Engineer: The target is a capsid cement protein from Marinagarivorans algicola, possibly just one domain of it, and the binder is a nanobody.

Target sequence: MKNFKSEGNNLDLTAPAGGVKSGALYILNGLAVVAKANAAAGKAFVGMRVGIFQLPKANAVAADQGAVAYWDASKNQAVAKAEGNQKIGVFPYGAQGGNNSADVLLTGQLVE

Starting binder: EVQLVESGGGLVQAGGSLRLSCVASGITVGINLIAWYRQPPGNERDWVATIFRGILLYADSVKGRFTVSRDNAKNTLYLQMNSLEPEDTATYYCWDLANDIWGQGTLVTVSS

Predicted starting complex, target first:
């Protein structure tokens, strides 16, 4: 294959206004990425778009294993509700109500 | 256009085995997250298994009995079902996360 460049799991991106913090999720140019390291606004950083990440979750939300994970950009947390939220992947191990975080498998899908 | 077509369902005795196929078009099985779900008669769809790249996830009720595999050359996903029980009776669907597309389903009936 002559046109393969990389797997595309990690992207070289430019940090938005406010910068990025290591381990936080950002919706940039239609992609959900987790920042690999801190970067000040306008500086380069690596965004990881595929993988299992422990992310903030709305406390009351529960989800079965394999359920679709969505991102509530207004509160910066994972939810199980589609309406008003951006699809980011699945809960590979489910999610329990009463917890403030859950593991989320990011699949690299463009979000709208 | 994305399409998923399941096949291989039928009547089988308890303790028996069956292999389901999910033929995909418009997506690449080896790249996209694809899952098996099942819908028992009169019930909601239940998650069975997920494949995403090198990640394989199974519902507790099928672990050790069901195996997901793929043939990238045929763009086909398989569900090998062993040690079948009457409780495994359902219509089995494959589902693509990215496009939110379901197949038509294939009926599996396990008799006692």

Where does the binder sit?

Analyst: Numbering each chain sequentially, without an antibody scheme, it covers target strand residues including V68, K87, V90 and L105, and loop residues including V50, P92 and T107. All structures and outcomes here come from computation rather than experiment.

Engineer: Binder F52, in CDR2, rests against target V50, L105 and T107. Estimate whether F52I improves, impairs or maintains binding.

Analyst: It likely impairs it severely. The mutant has no reliable predicted pose, so its contacts are unknown. Branched isoleucine presumably cannot cover this largely nonpolar patch as a flat ring does.

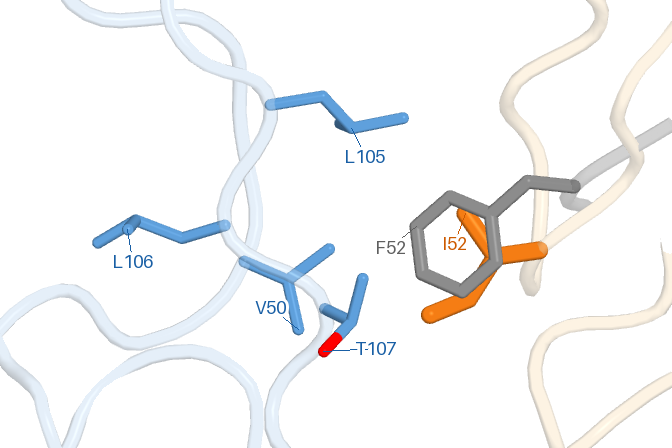
Binder F52I beside target V50, L105 and T107, with the old side chain gray, the new one orange and target residues blue. Throughout, dashed lines are the polar contacts of just the one model drawn; the description keeps to bonds found in a majority of the models.

Engineer: Binder L97, in CDR3, touches target V68, K87, G89, V90 and T107, with a backbone hydrogen bond to K87. With L97W, would binding get stronger?

Analyst: Yes, it is predicted to, and this mutant becomes the incumbent, the design to beat. Tryptophan gives up V68 but adds target I88, Q109 and V111, plus a hydrogen bond to the G89 backbone. The broad indole and its NH donor probably suit a surface where glycine leaves the main chain accessible.

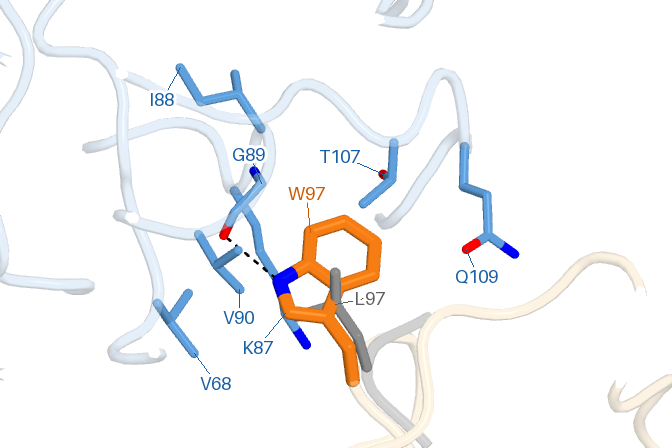
Binder L97W with target K87, I88, G89 and Q109.

Engineer: Binder R53, in CDR2, hydrogen-bonds to target N9, touches V50 and lies near the like-charged R49. How would you describe the impact of R53L?

Analyst: Negative, most likely. Leucine only grazes N9 and V50. Removing the charge apparently does not make up for losing a polar group and close contact.

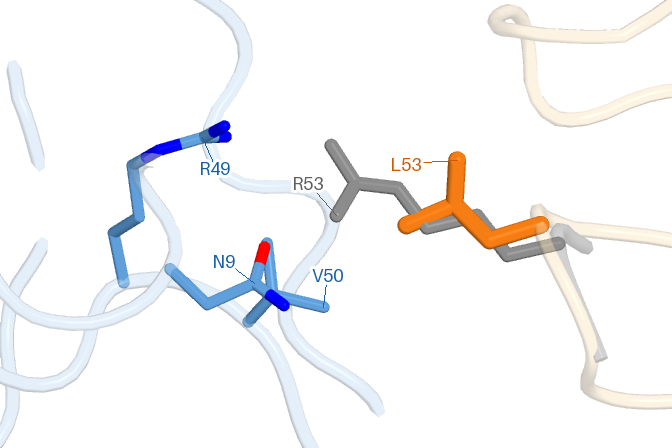
Binder R53L with target N9, R49 and V50.

Engineer: Binder L33, in CDR1, touches target V90 and T107, and R53 still reaches N9 and V50. How should L33Y with R53Q rank against the incumbent?

Analyst: Above it in predicted binding, so both substitutions carry forward. Y33 adds target L105 and a backbone hydrogen bond to Q109. Q53 keeps V50 and removes the charge near R49, though the N9 bond is absent here. Elsewhere, binder L57 gains target Y93, W97 loses V90, and A98 loses a backbone bond to K87. Wider coverage and less repulsion could both help, but this mutant cannot separate them.

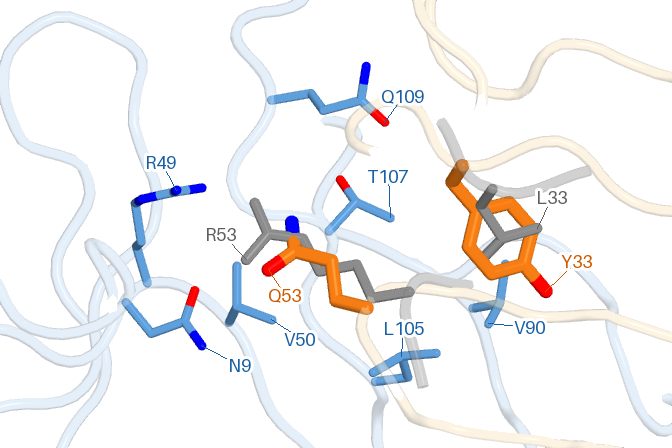
Binder L33Y and R53Q with target N9, R49, V50, V90, L105 and Q109.

Engineer: Binder L57, in CDR2, lies against target P92 and Y93. What is your estimate for L57P?

Analyst: It likely impairs binding badly. Proline retains P92 but loses Y93, while binder I55 gains target I52. Proline restricts the backbone and lacks an amide hydrogen, so it may distort CDR2.

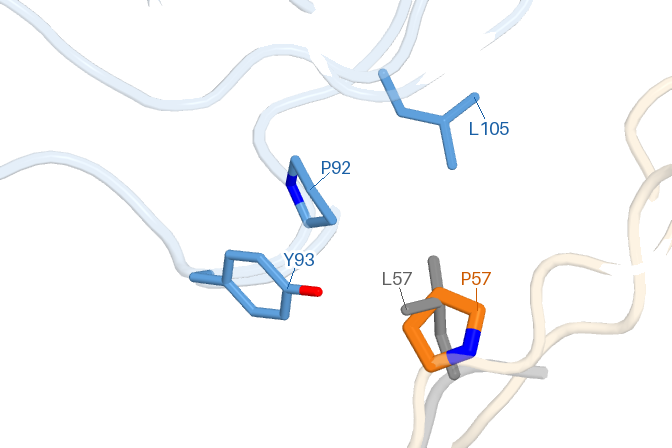
Binder L57P with target P92 and Y93.

Engineer: Binder Y33 covers target V90, L105 and T107 and has its backbone bond to Q109. Would the reversion Y33L strengthen binding?

Analyst: No, it is expected to weaken greatly. The L105 contact and Q109 bond disappear, and binder L57 loses Y93. Since Q53 stays, this isolates a benefit of tyrosine, probably its greater reach across the nonpolar surface.

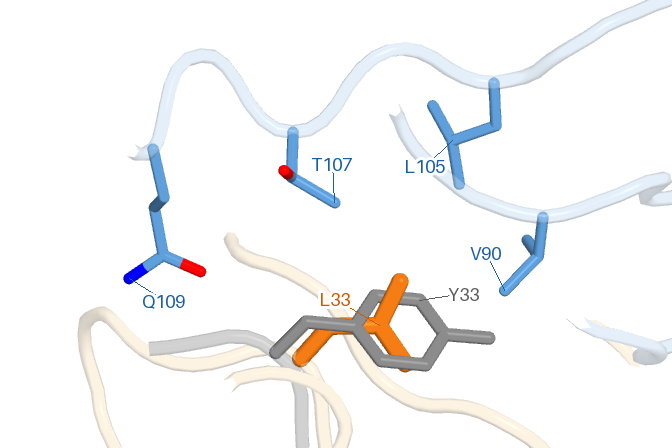
Binder Y33L with target V90, L105, T107 and Q109.

Engineer: Binder A59, in CDR2, just brushes target Q65. What impact does A59Y have?

Analyst: Negligible, most likely, and the incumbent stays. Tyrosine makes equally marginal contact, suggesting that bulk at this edge finds little to cover.

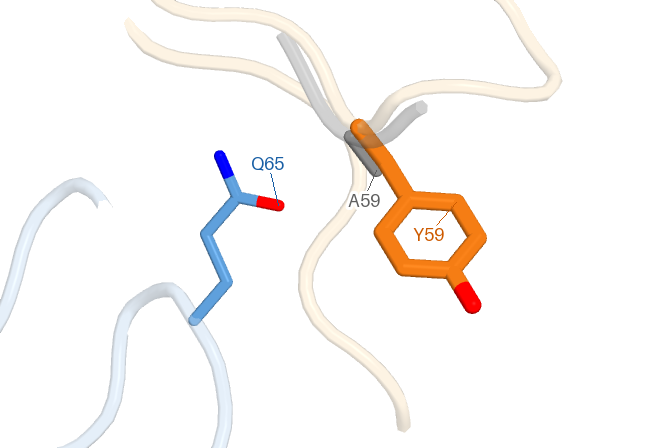
Binder A59Y with target Q65.

Engineer: Binder W97 spans target K87, I88, G89, T107, Q109 and V111, hydrogen-bonding to K87 and G89. Where does W97F rank?

Analyst: Below the incumbent, by prediction. Phenylalanine keeps the K87 bond and picks up V90, and binder A98 gains Q109. However, position 97 loses I88, Q109, V111 and the G89 bond, so a smaller ring without a donor seems insufficient.

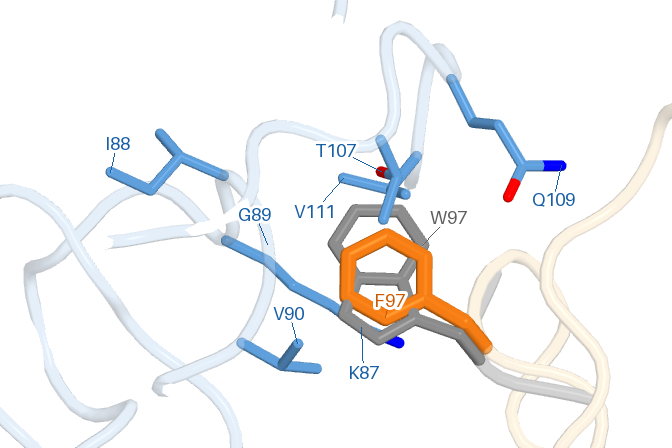
Binder W97F with target K87, I88, G89, Q109 and V111.

Engineer: Binder Y33 contacts target V90, L105, T107 and Q109, while Y58, in CDR2, makes a backbone hydrogen bond to Q65. Estimate the effect of Y33F with Y58N.

Analyst: The pair likely impairs binding. F33 keeps the packing but not the Q109 bond, which binder I31 now makes, and N58 keeps the Q65 bond. These small shifts do not explain the decline or show which substitution causes it.

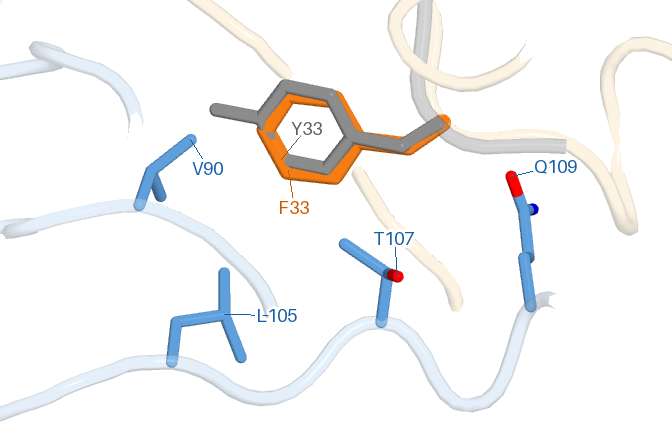
Binder Y33F with target V90, L105, T107 and Q109.

Engineer: Binder W97 reaches from target K87 and G89 to V111. If the binder carried W97L, would it bind more strongly?

Analyst: No, modelled binding weakens. Leucine recovers V68 and V90 but gives up I88, Q109, V111 and the G89 bond. Binder Y33 also loses its Q109 bond, hinting that tryptophan helps position CDR1.

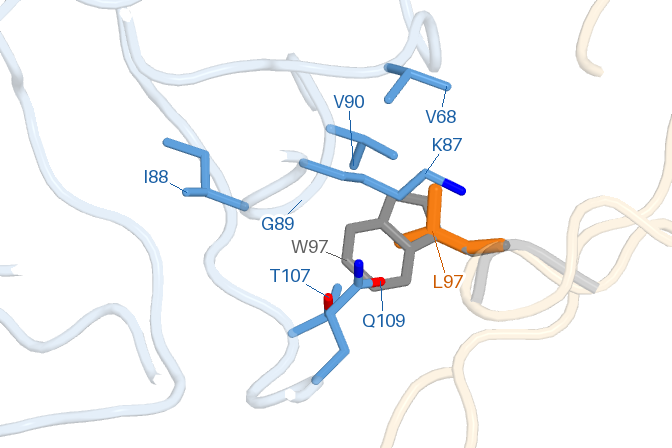
Binder W97L with target V68, I88, G89, V90 and Q109.

Engineer: Binder Y33 touches target L105, W97 touches I88 and V111, and both meet T107 and Q109. What is the impact of Y33L with W97F?

Analyst: Strongly negative, most likely. L33 loses L105 and the Q109 bond, and binder L57 loses Y93. F97 gains V68 and V90 but lacks I88, V111 and the G89 bond. Each substitution is unfavorable alone, and together they probably leave too little of the surface covered.

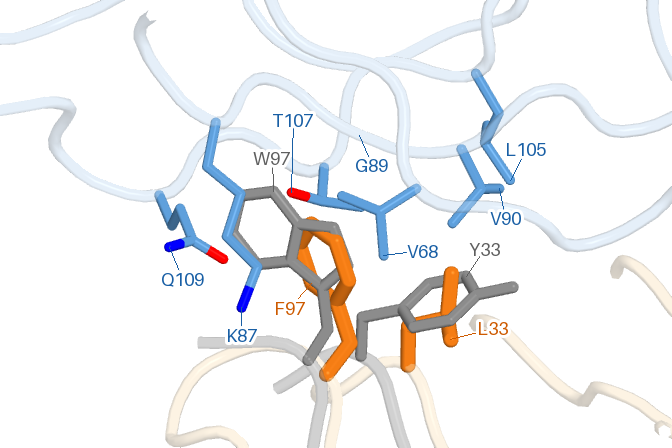
Binder W97F and Y33L with target V68, G89, V90, L105 and Q109.

Engineer: Binder I55, in CDR2, only skims target I52 and L105, and Y33 also touches L105. How should Y33L with I55T rank?

Analyst: Below the incumbent in the predictions. T55 has no stable target contact, L33 again loses L105 and the Q109 bond, and binder L57 loses Y93. Y33L could account for the decline, but the contacts do not explain why it is milder than with Y33L alone.

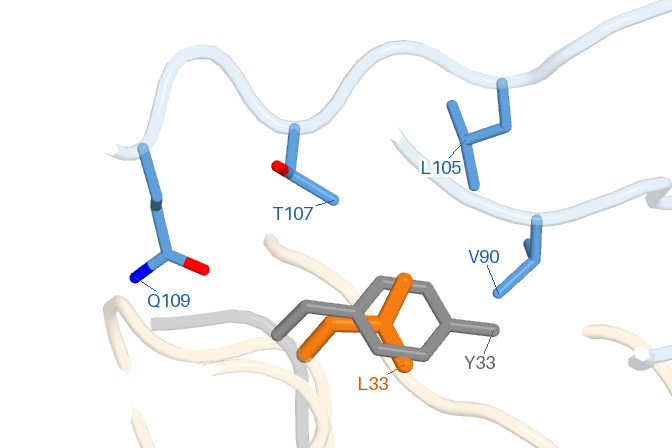
Binder Y33L with target V90, L105, T107 and Q109.

Engineer: Starting from that light contact between binder I55 and target I52 and L105, estimate the effect of I55Y.

Analyst: It likely improves binding, and this mutant becomes the incumbent. Tyrosine settles against target G51, I52 and L105, although binder L57 loses Y93. The long, flat side chain plausibly covers a nonpolar patch that isoleucine hardly reaches.

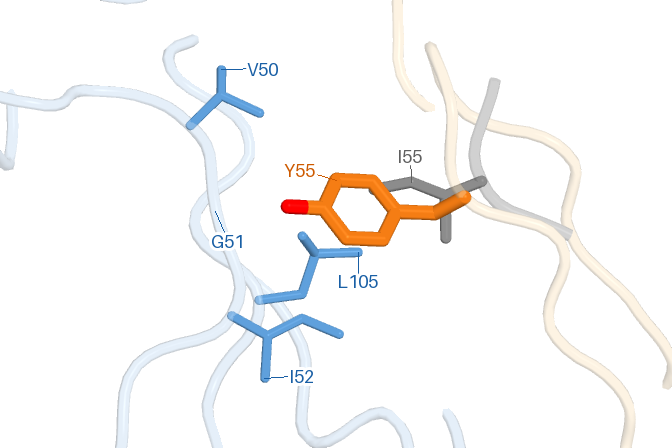
Binder I55Y with target G51, I52 and L105.

Engineer: Binder Y55 lies on target G51, I52 and L105, and Y33 on V90, L105 and T107. Would Y33F with Y55G strengthen binding?

Analyst: No, it is predicted to weaken sharply. F33 keeps its contacts, including the Q109 backbone bond, but G55 holds none steadily. Binder F52 loses T107, and Q53 trades V50 and an N9 hydrogen bond, present in the incumbent, for a bond to R49. This suggests that glycine strips away packing and loosens CDR2, though neither substitution is isolated.

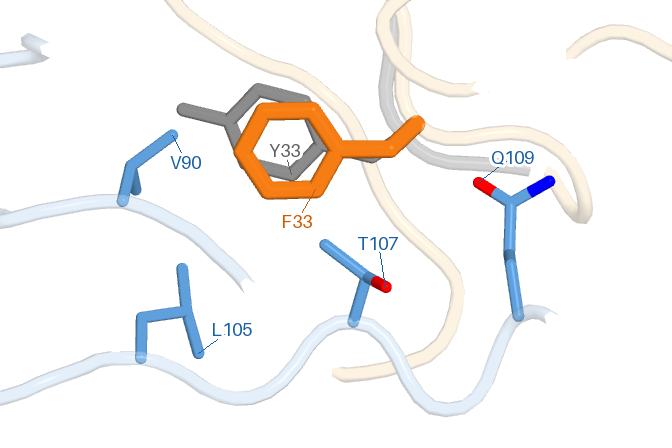
Binder Y33F with target V90, L105, T107 and Q109.

Engineer: Binder Y55 covers target G51, I52 and L105, while W97 extends over I88, G89, Q109 and V111. How would you describe Y55L with W97L?

Analyst: Very negative, most likely. L55 loses G51, and L97 reverts to its earlier contacts, without the G89 bond. Backbone bonds from binder Y33 to Q109 and D60 to Q65 also disappear. Leucine seems too small at 97, and the share due to 55 is uncertain.

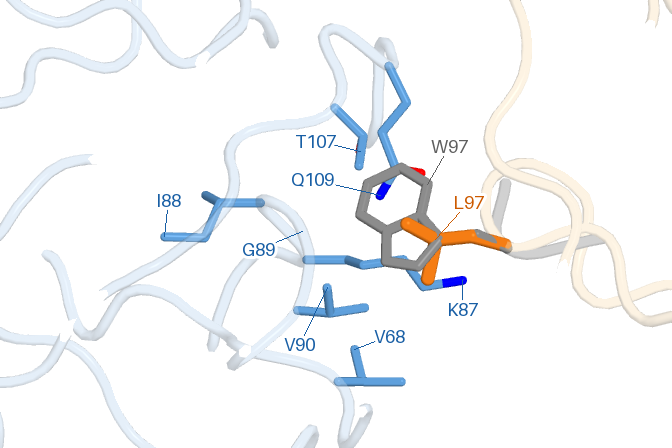
Binder W97L with target V68, I88, G89, V90 and Q109.

Engineer: Binder W97 has its broad footprint around target G89 and its backbone bond to K87. Where does W97S rank?

Analyst: Far below the incumbent in computed binding. Serine retains only the K87 bond, and binder Y33 loses its Q109 bond. The K87 bond survives every substitution here, so the differences probably come from side-chain coverage and the G89 bond.

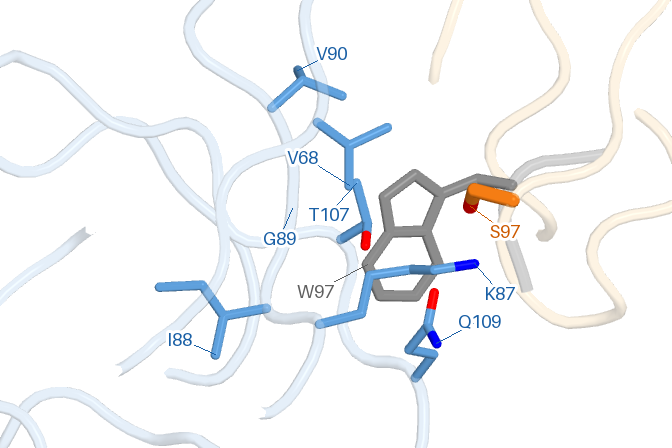
Binder W97S with target K87, I88, G89, T107 and Q109.

Engineer: Which design is best overall?

Analyst: The one carrying L33Y, R53Q, I55Y and L97W. It is predicted to bind far better than the start, with a confidently modelled interface.

Final binder: EVQLVESGGGLVQAGGSLRLSCVASGITVGINYIAWYRQPPGNERDWVATIFQGYLLYADSVKGRFTVSRDNAKNTLYLQMNSLEPEDTATYYCWDWANDIWGQGTLVTVSS

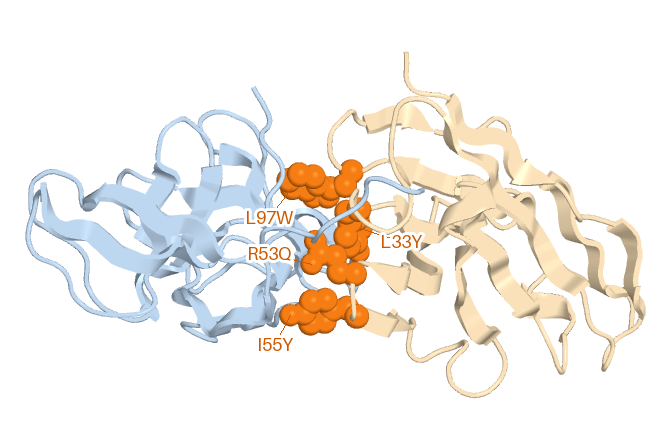
The final complex, target pale blue and binder pale orange, with side chains that differ from the start as orange spheres.

Engineer: What does this target want from a binder?

Analyst: The predictions favor broad aromatic side chains at four binder positions. Tyrosine 33, phenylalanine 52 and tyrosine 55 surround target L105, extending to V90, V50 and I52 respectively. Tryptophan 97 covers target I88, Q109 and V111 and donates a hydrogen bond to the G89 backbone.

Around them, neutral, polar glutamine at binder 53 fits beside target E7, N9 and V50, though its own benefit is never isolated. Binder L57 rests on target P92, while W47 on Q65 and G66, and W95 on V68, provide contacts that go untested.

The predictions argue against shrinking the four aromatics, placing leucine at 53 or putting proline at 57, and they show no gain from tyrosine at the peripheral position 59.